# Substitutions in a minibinder against a cupin domain protein

The target is a cupin type-2 domain-containing protein from Desulfovibrio sp. TomC.

Target sequence: MTFKDMLDLSGSELSVNALPAGVSVPFTHWHKRNEEVYVVLSGTGQFYVDGDEFAVAQGSVIRVSPAGERCLKADATSPLLYLCLQTEANSLVQATENDGVIVASKPSWL

Starting minibinder sequence: RRVEVRGGLYAPFTVRVYFRIGDDIIEFPIEIEGISLREAVELAREILEELEKAKRDPEAFEKMFERLKEELRRRFPGRRIRMSLRRYRR

Computed backbone of the complex, before any changes:
């Protein structure tokens, strides 16, 4: 069995992204269906969405709807390291406890 | 955070690094089969450090790229690795 035979994510995509100090993603773009969530892991930068620009830093979480025209850059003095999660917008069908199923099996500390 | 689990919460992560050569920006996605989130973050940080050292010299970049290919093969033996480069002119 190869690693390809293991399960892949079926509803989302996740990337780890790095921008050196002073470097921008070289384009602005949008998505037809997917929303994106950006999570800044370290460093500082600027985020752009639909004409609005704002600072981001470690701990910043930015959700961009599919149509949002987005870009981002690292500040001149700091690289920017971030996660980007993509998923189809409006696909979370049970945002409540109704999807979770409690089971009898337990880890050793329960 | 990230978890390797039985039952299928397991995914390849793309590590995507951007860097500048002259007026151009290079997009460099790296896909490594079975890489964990911790490994992906560590790799991204290491590549950032290498790029900061080499950012002024195109010849250093080409040498860095070839060294990176070899390092990835040693560091993640037996794993499928994909790399590509896309150049954006400003």
């Amino acid at each position: 069995m190869t690693f390809k035979d293991m399960l892949d994510l079926s509803g989302s995509e996740l990337s780890v992204n790095a921008l050196p100090a002073g470097v921008s993603v070289p384009f602005t773009h949008w998505h037809k269906r997917n929303e994106e969530v950006y999570v800044v892991l370290s460093g500082t930068g600027q985020f752009y969405v639909d004409g609005d620009e704002f600072a981001v830093a470690q701990g910043s979480v930015i959700r961009v709807s599919p149509a949002g025209e987005r870009c981002l850059k690292a500040d001149a003095t700091s690289p920017l390291l971030y996660l980007c999660l993509q998923t189809e917008a409006n696909s979370l069908v049970q945002a409540t406890e109704n999807d979770g199923v409690i089971v009898a099996s337990k880890p050793s500390w329960l | 955070r990230r978890v390797e689990v039985r039952g299928g919460l397991y995914a390849p992560f793309t590590v995507r690094v951007y860097f500048r050569i002259g007026d151009d920006i290079i997009e460099f996605p790296i896909e490594i089969e079975g890489i964990s989130l911790r490994e992906a973050v560590e790799l991204a940080r290491e590549i950032l450090e290498e790029l900061e050292k080499a950012k002024r010299d195109p010849e250093a970049f080409e040498k860095m790229f070839e060294r990176l290919k070899e390092e990835l093969r040693r560091r993640f033996p037996g794993r499928r690795i994909r790399m590509s480069l896309r150049r954006y002119r400003r």

All structures and binding outcomes here are computer predictions, not measurements.

## E4N + R90Q

The calculation favors E4N + R90Q over the starting design, and this mutant becomes the running best. Neither original loop residue holds a contact with the target. Q90 now rests against target P26, while N4 grazes target D8. The contact with the proline ring may help, but the two substitutions are not tested separately.

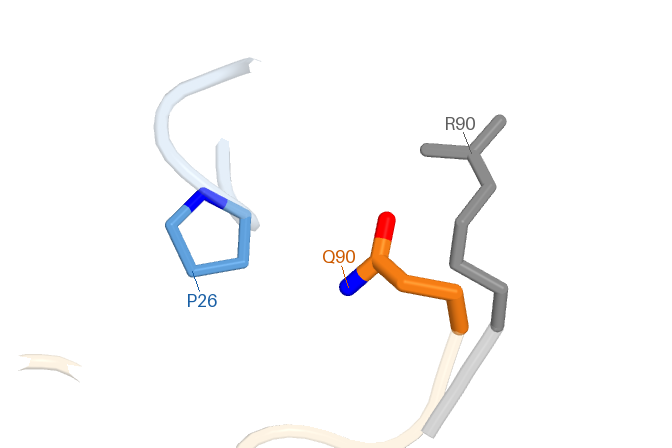
R90Q beside target P26, with the old side chain in gray, the new one in orange and the target in blue. Here and below, any dashes link polar atoms that lie close in one sampled model; only those that persist from model to model count as bonds in the text.

## A11I

A11I makes no appreciable difference and is not kept. The loop alanine only brushes target L14, whereas isoleucine reaches target L9. Binder V17 meanwhile loses its contact with target A18, so one hydrophobic contact may simply be traded for another.

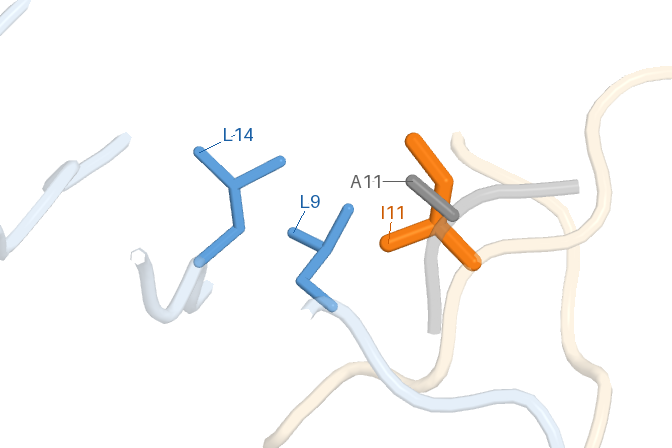
A11I with target L9 and L14.

## I25M + I32V

I25M + I32V is disfavored by the calculation and is discarded. Both positions lie in the binder's second strand, where I25 sits against target V23 and P26 and I32 has no regular target partner. The mutant cannot be placed reliably on the target. Flexible methionine may fit that nonpolar patch less well, or the smaller valine may loosen the binder's fold.

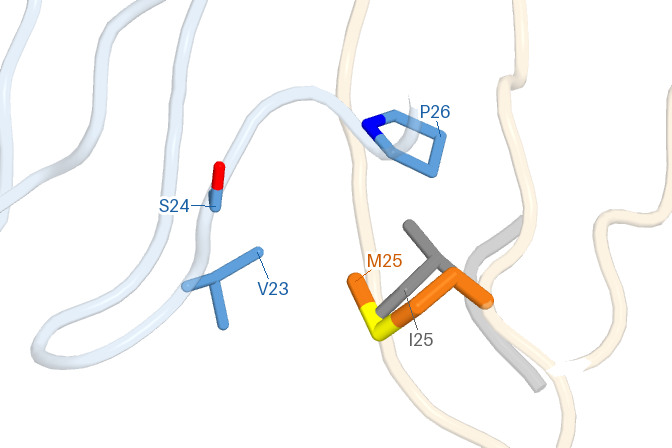
I25M with target V23, S24 and P26.

## F13I + V41I + K63R

F13I + V41I + K63R is favored, and all three substitutions are carried forward. Loop residue I13 keeps the phenylalanine's contact with target L14. In the first helix, I41 retains target V16 and also reaches target L41, while position 63 in the second helix stays out of the interface. Binder R16 loses its packing against target N17, as does binder R80 against target M6. Fuller hydrophobic coverage by I41 is a plausible reason for the gain, though no mutant isolates it.

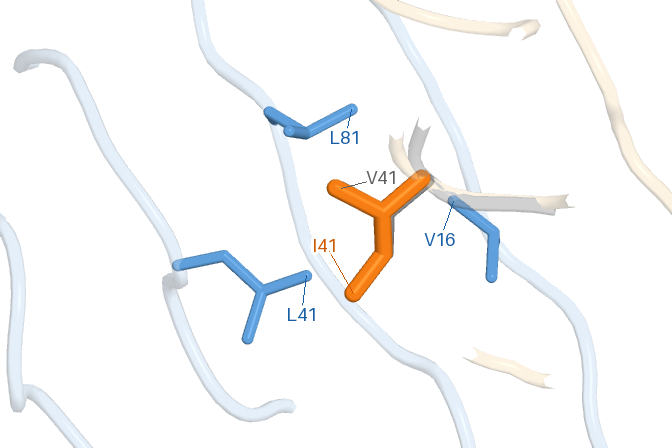
V41I with target V16, L41 and L81.

## F28I + R87F

With F28I + R87F the prediction is essentially unchanged, and the running best stands. These positions, in the second and fourth strands, engage the target neither before nor after. Elsewhere, binder E52 gains a hydrogen bond to the backbone of target A21, and binder Q90 leaves target P26.

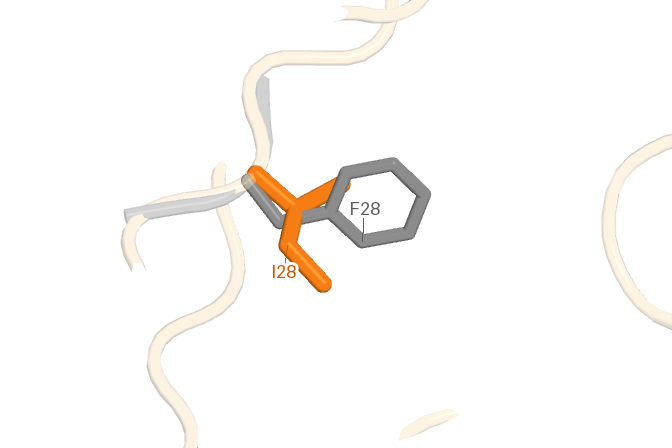
F28I, with no target residue near enough to draw.

## F19I + E49P + R87F

The calculation disfavors F19I + E49P + R87F, which is dropped. F19, in the first strand, lightly touches target P20 and V23, but none of the new residues holds a target contact, and binder Q90 loses target P26. Proline lacks the amide hydrogen that helical hydrogen bonding needs, so E49P may disturb the first helix. Removing the F19 ring could also contribute.

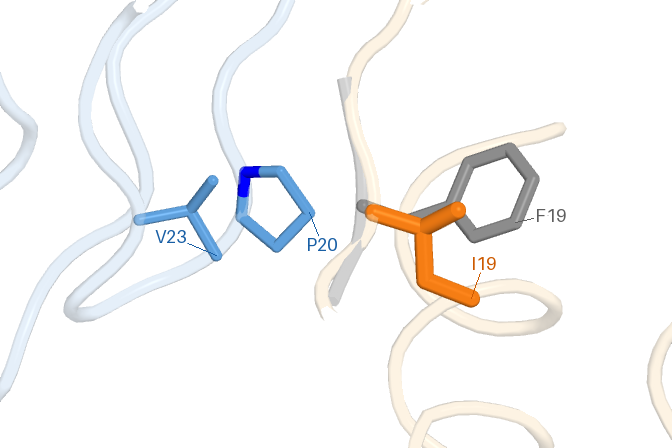
F19I with target P20 and V23.

## I35E

I35E is disfavored and is not retained. Neither residue at this loop position makes a lasting contact with the target, so the interface does not explain the result. One possibility is that isoleucine supports the binder's own packing in a way that a charged side chain cannot.

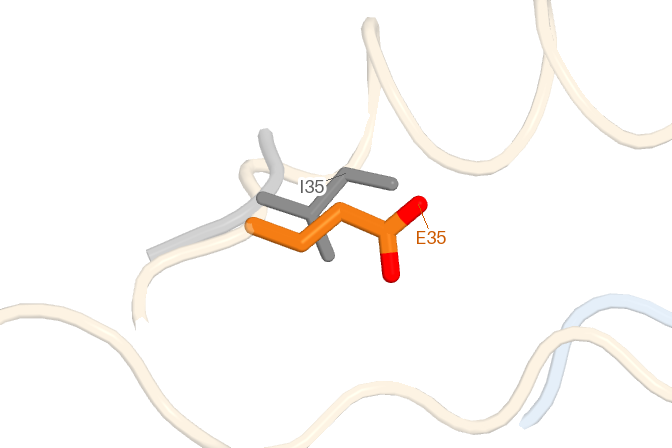
I35E, with no target residue close enough to show.

## R20G + G22P + I35E

R20G + G22P + I35E is strongly disfavored by the calculation and is set aside. Binder R20, in the first strand, hydrogen bonds to the backbone of target G22, whereas glycine only skims target V23. Binder loop residues P22 and E35 find no target partner, the binder shifts on the target, and its Q90 loses target P26. I35E is already unfavorable alone. The further cost may come from the missing hydrogen bond or from the altered backbone preferences of glycine and proline.

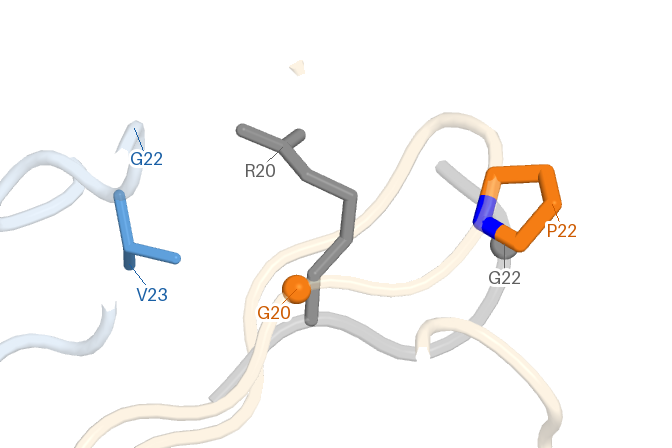
Binder substitutions R20G and G22P with target G22 and V23.

## Y18V

The calculation strongly disfavors Y18V, leaving the running best in place. Binder Y18, in the first strand, forms a backbone hydrogen bond with target A18 and lies against target L19, V25 and P26. With valine, no dependable binding arrangement emerges. Valine generally suits a strand, so the likelier problem is that it is too short to cover the nonpolar surface under the ring.

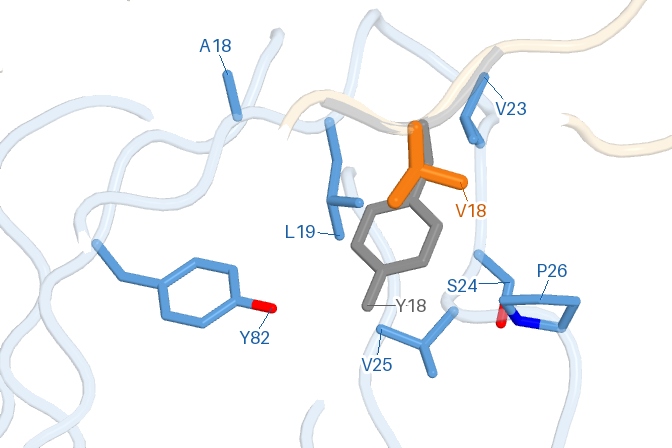
Y18V with target residues including A18, L19, V25 and P26.

## N4R + R16Y

N4R + R16Y comes out level with the running best and is not adopted. Loop position 4 has no persistent target contact here with either residue. In the first strand, tyrosine replaces the hydrogen bonds from R16 to target S15 and N17 with packing against the same residues, and the backbone bonds to target V16 and A18 survive. Binder T14 loses its backbone bond to target L14, and binder V17 loses target A18. The ring's packing may offset these losses.

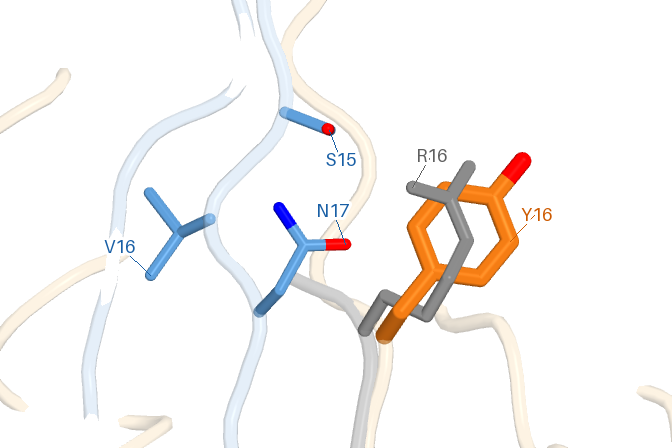
R16Y with target S15, V16 and N17.

## R16Y + R20Y

R16Y + R20Y is disfavored, and neither substitution is kept. Y16 behaves as in the previous mutant, with the same losses at binder T14 and V17. Y20 leans on target V23 but gives up the hydrogen bond to target G22, and binder I25 loses its own contact with V23. Since R16Y is tolerated alongside N4R, suspicion falls on R20Y. Arginine's long reach and hydrogen bond donors may be better suited to the backbone of this target loop.

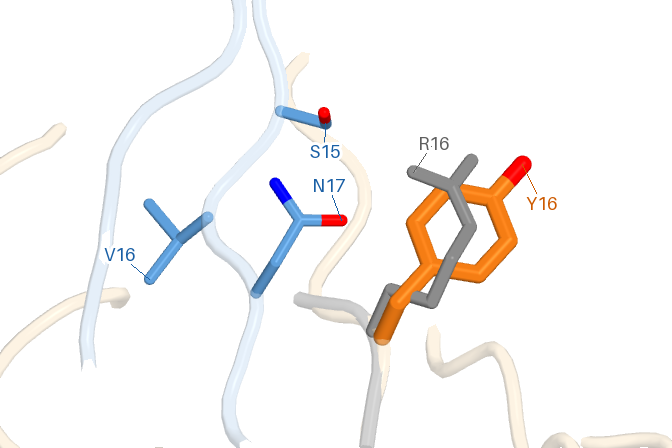
R16Y alongside target S15, V16 and N17.

## R80E

The calculation is indifferent to R80E, so arginine stays. Both side chains make only glancing contact with target F3 from a binder loop, and binder E52 gains a hydrogen bond to the backbone of target A21. Charge appears to matter little at this peripheral position.

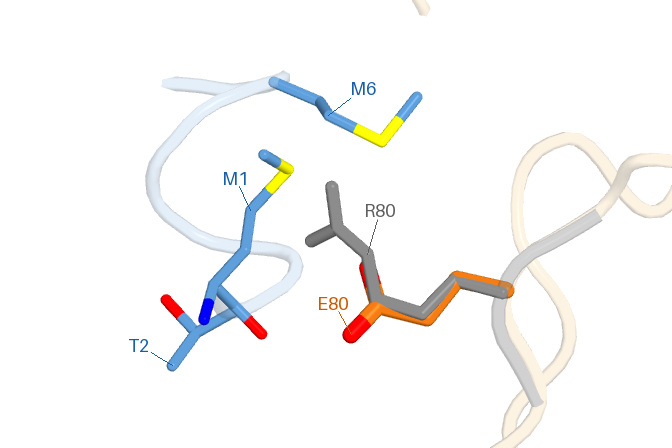
R80E with target M1, T2 and M6.

## I41K + Y88F

I41K + Y88F is neither favored nor disfavored, and is not carried forward. Lysine loses target V16, keeps target L41 and adds target L81, presumably through the nonpolar stem of its side chain. F88, in the fourth strand, meets target P26 and F27 just as tyrosine does, suggesting that the hydroxyl is dispensable. Binder I13 and R16 gain packing against target S15 and N17, respectively, while binder V17 loses target A18.

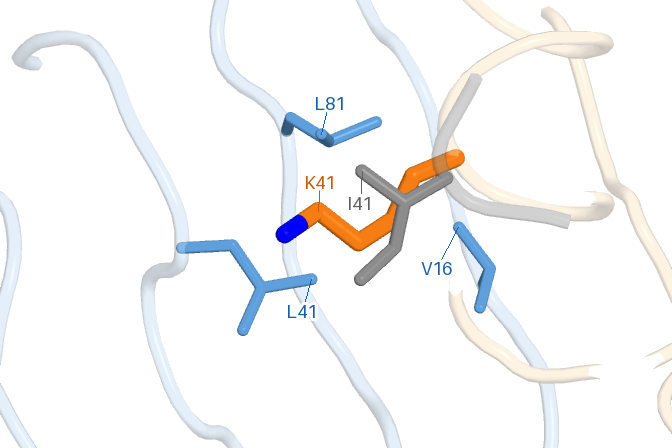
I41K with target V16, L41 and L81.

## P12E + Y18M

P12E + Y18M is heavily disfavored by the calculation and is discarded. In the running best, loop residue P12 rests on target L9 and Y18 covers target L19, V25 and P26. The mutant's placement is too uncertain to assign contacts. As with Y18V, the result fits a need for the ring, although a charge next to target L9 could share the blame.

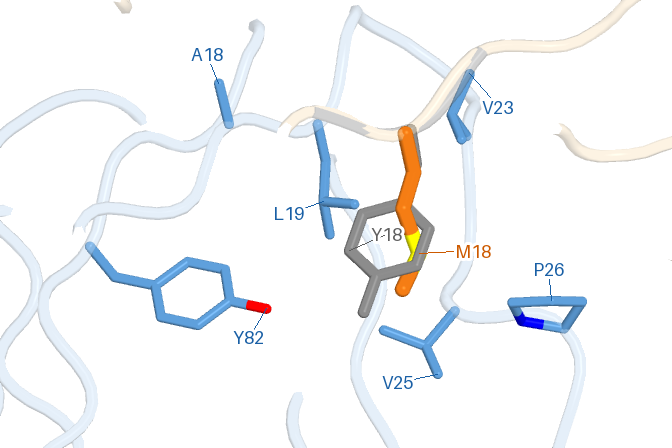
Y18M with target residues including A18, L19, V25 and P26.

## V5A + R86I

V5A + R86I is favored by the calculation and becomes the running best. Neither loop position 5 nor position 86 in the fourth strand holds a target contact before or after. Binder I13 gains packing with target S15 and binder R16 with target N17, while binder Q90 loses target P26. The first two changes also occur with I41K + Y88F without benefit, so the contacts give no clear explanation. The effect may act through the binder's fold.

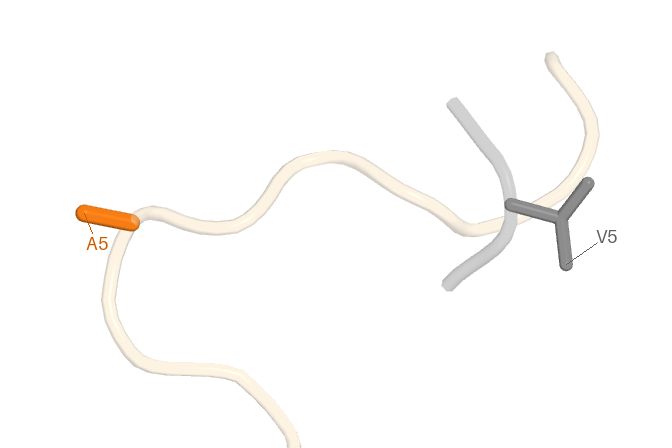
V5A, with the old binder overlaid on the new pose and no target residue near enough to draw.

## P12Y

The calculation disfavors P12Y, and proline is retained. In its loop, P12 nestles against target L7 and L9. Tyrosine keeps L7 and reaches target F3 but gives up L9, and neighboring binder I13 loses target S15. Proline's compact, rigid ring may better position the loop that leads into the first strand.

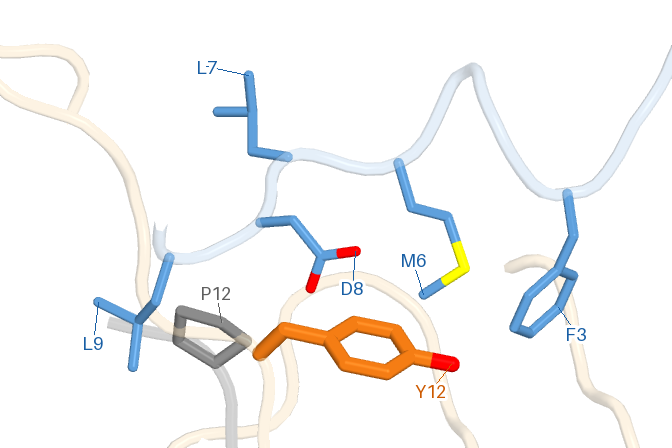
P12Y with target F3, M6, L7, D8 and L9.

## L51A

L51A is favored and joins the running best. L51, in the first helix, makes no sustained target contact, yet the smaller alanine sits against target P20. Binder E52 also meets P20, and both E52 and binder K55 hydrogen bond to the backbone of target A21. Removing bulk seems to let this part of the helix settle against the target loop.

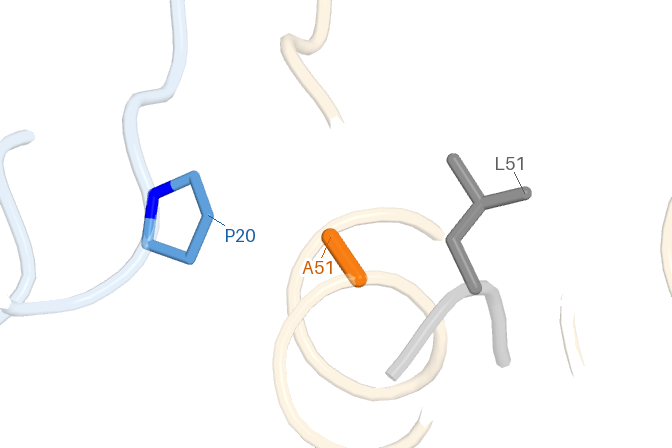
L51A with target P20.

## Y18D + K55F

Y18D + K55F is strongly disfavored by the calculation and is not kept. Aspartate preserves the backbone bond to target A18 and the contact with target L19, but loses target V25 and P26. In the first helix, F55 cannot form lysine's hydrogen bond to target A21. Binder A51 and E52 also leave target P20, and E52 loses its bond to A21. A short, charged residue probably suits the nonpolar patch poorly, but either substitution could contribute.

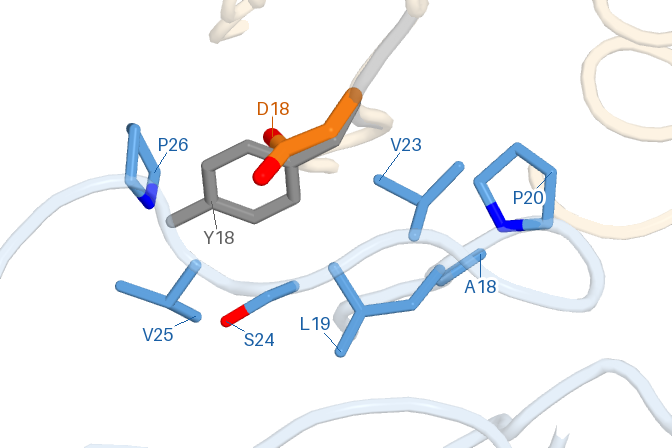
Y18D with target residues including A18, L19, V25 and P26.

## The resulting design

The best design overall carries E4N + V5A + F13I + V41I + L51A + K63R + R86I + R90Q. The calculation strongly favors it over the starting design, and its interface is predicted with confidence.

Final sequence: RRVNARGGLYAPITVRVYFRIGDDIIEFPIEIEGISLREAIELAREILEEAEKAKRDPEAFERMFERLKEELRRRFPGRRIRMSLIRYRQ

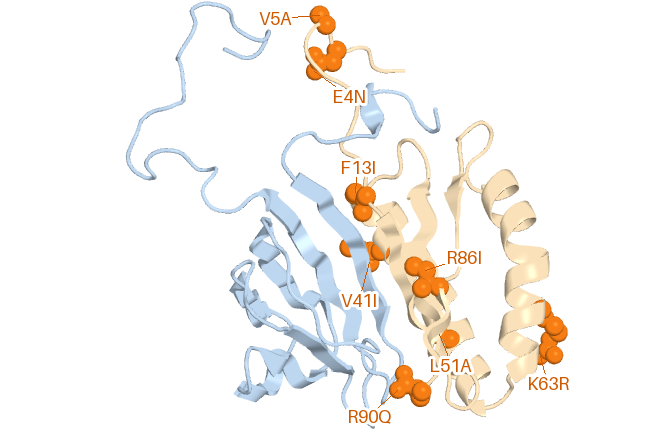
The whole final complex, with the target in pale blue, the binder in pale orange and side chains that differ from the start as orange spheres.

## What the target wants from a binder

The predictions favor a binder that pairs a strand with target L14 to A18, here through the backbones of binder T14, R16 and Y18. The clearest side chain preference is for tyrosine at binder position 18, covering target L19, V25 and P26. Position 16 appears to accept arginine or tyrosine with the backbone pairing at that residue intact.

Around this strand, the favored design supplies nonpolar contacts: binder P12 on target L7 and L9, I13 on target L14, I25 on target P26, and an aromatic ring at position 88 on target P26 and F27. From the helix, A40 and I41 cover target V16, and L48 meets target A18, P20 and P79, although lysine also appears tolerated at position 41. Beside the target loop from P20 to G22, the predictions favor a small residue at binder position 51, with R20, E52 and K55 providing hydrogen bonds to the target backbone.

The predictions argue against replacing binder Y18 with a smaller or charged residue, putting tyrosine at position 12, or putting glutamate at position 35, even though that position lies outside the interface. Combined substitutions suggest, less firmly, keeping binder R20, I25 and K55 and avoiding proline within the first helix.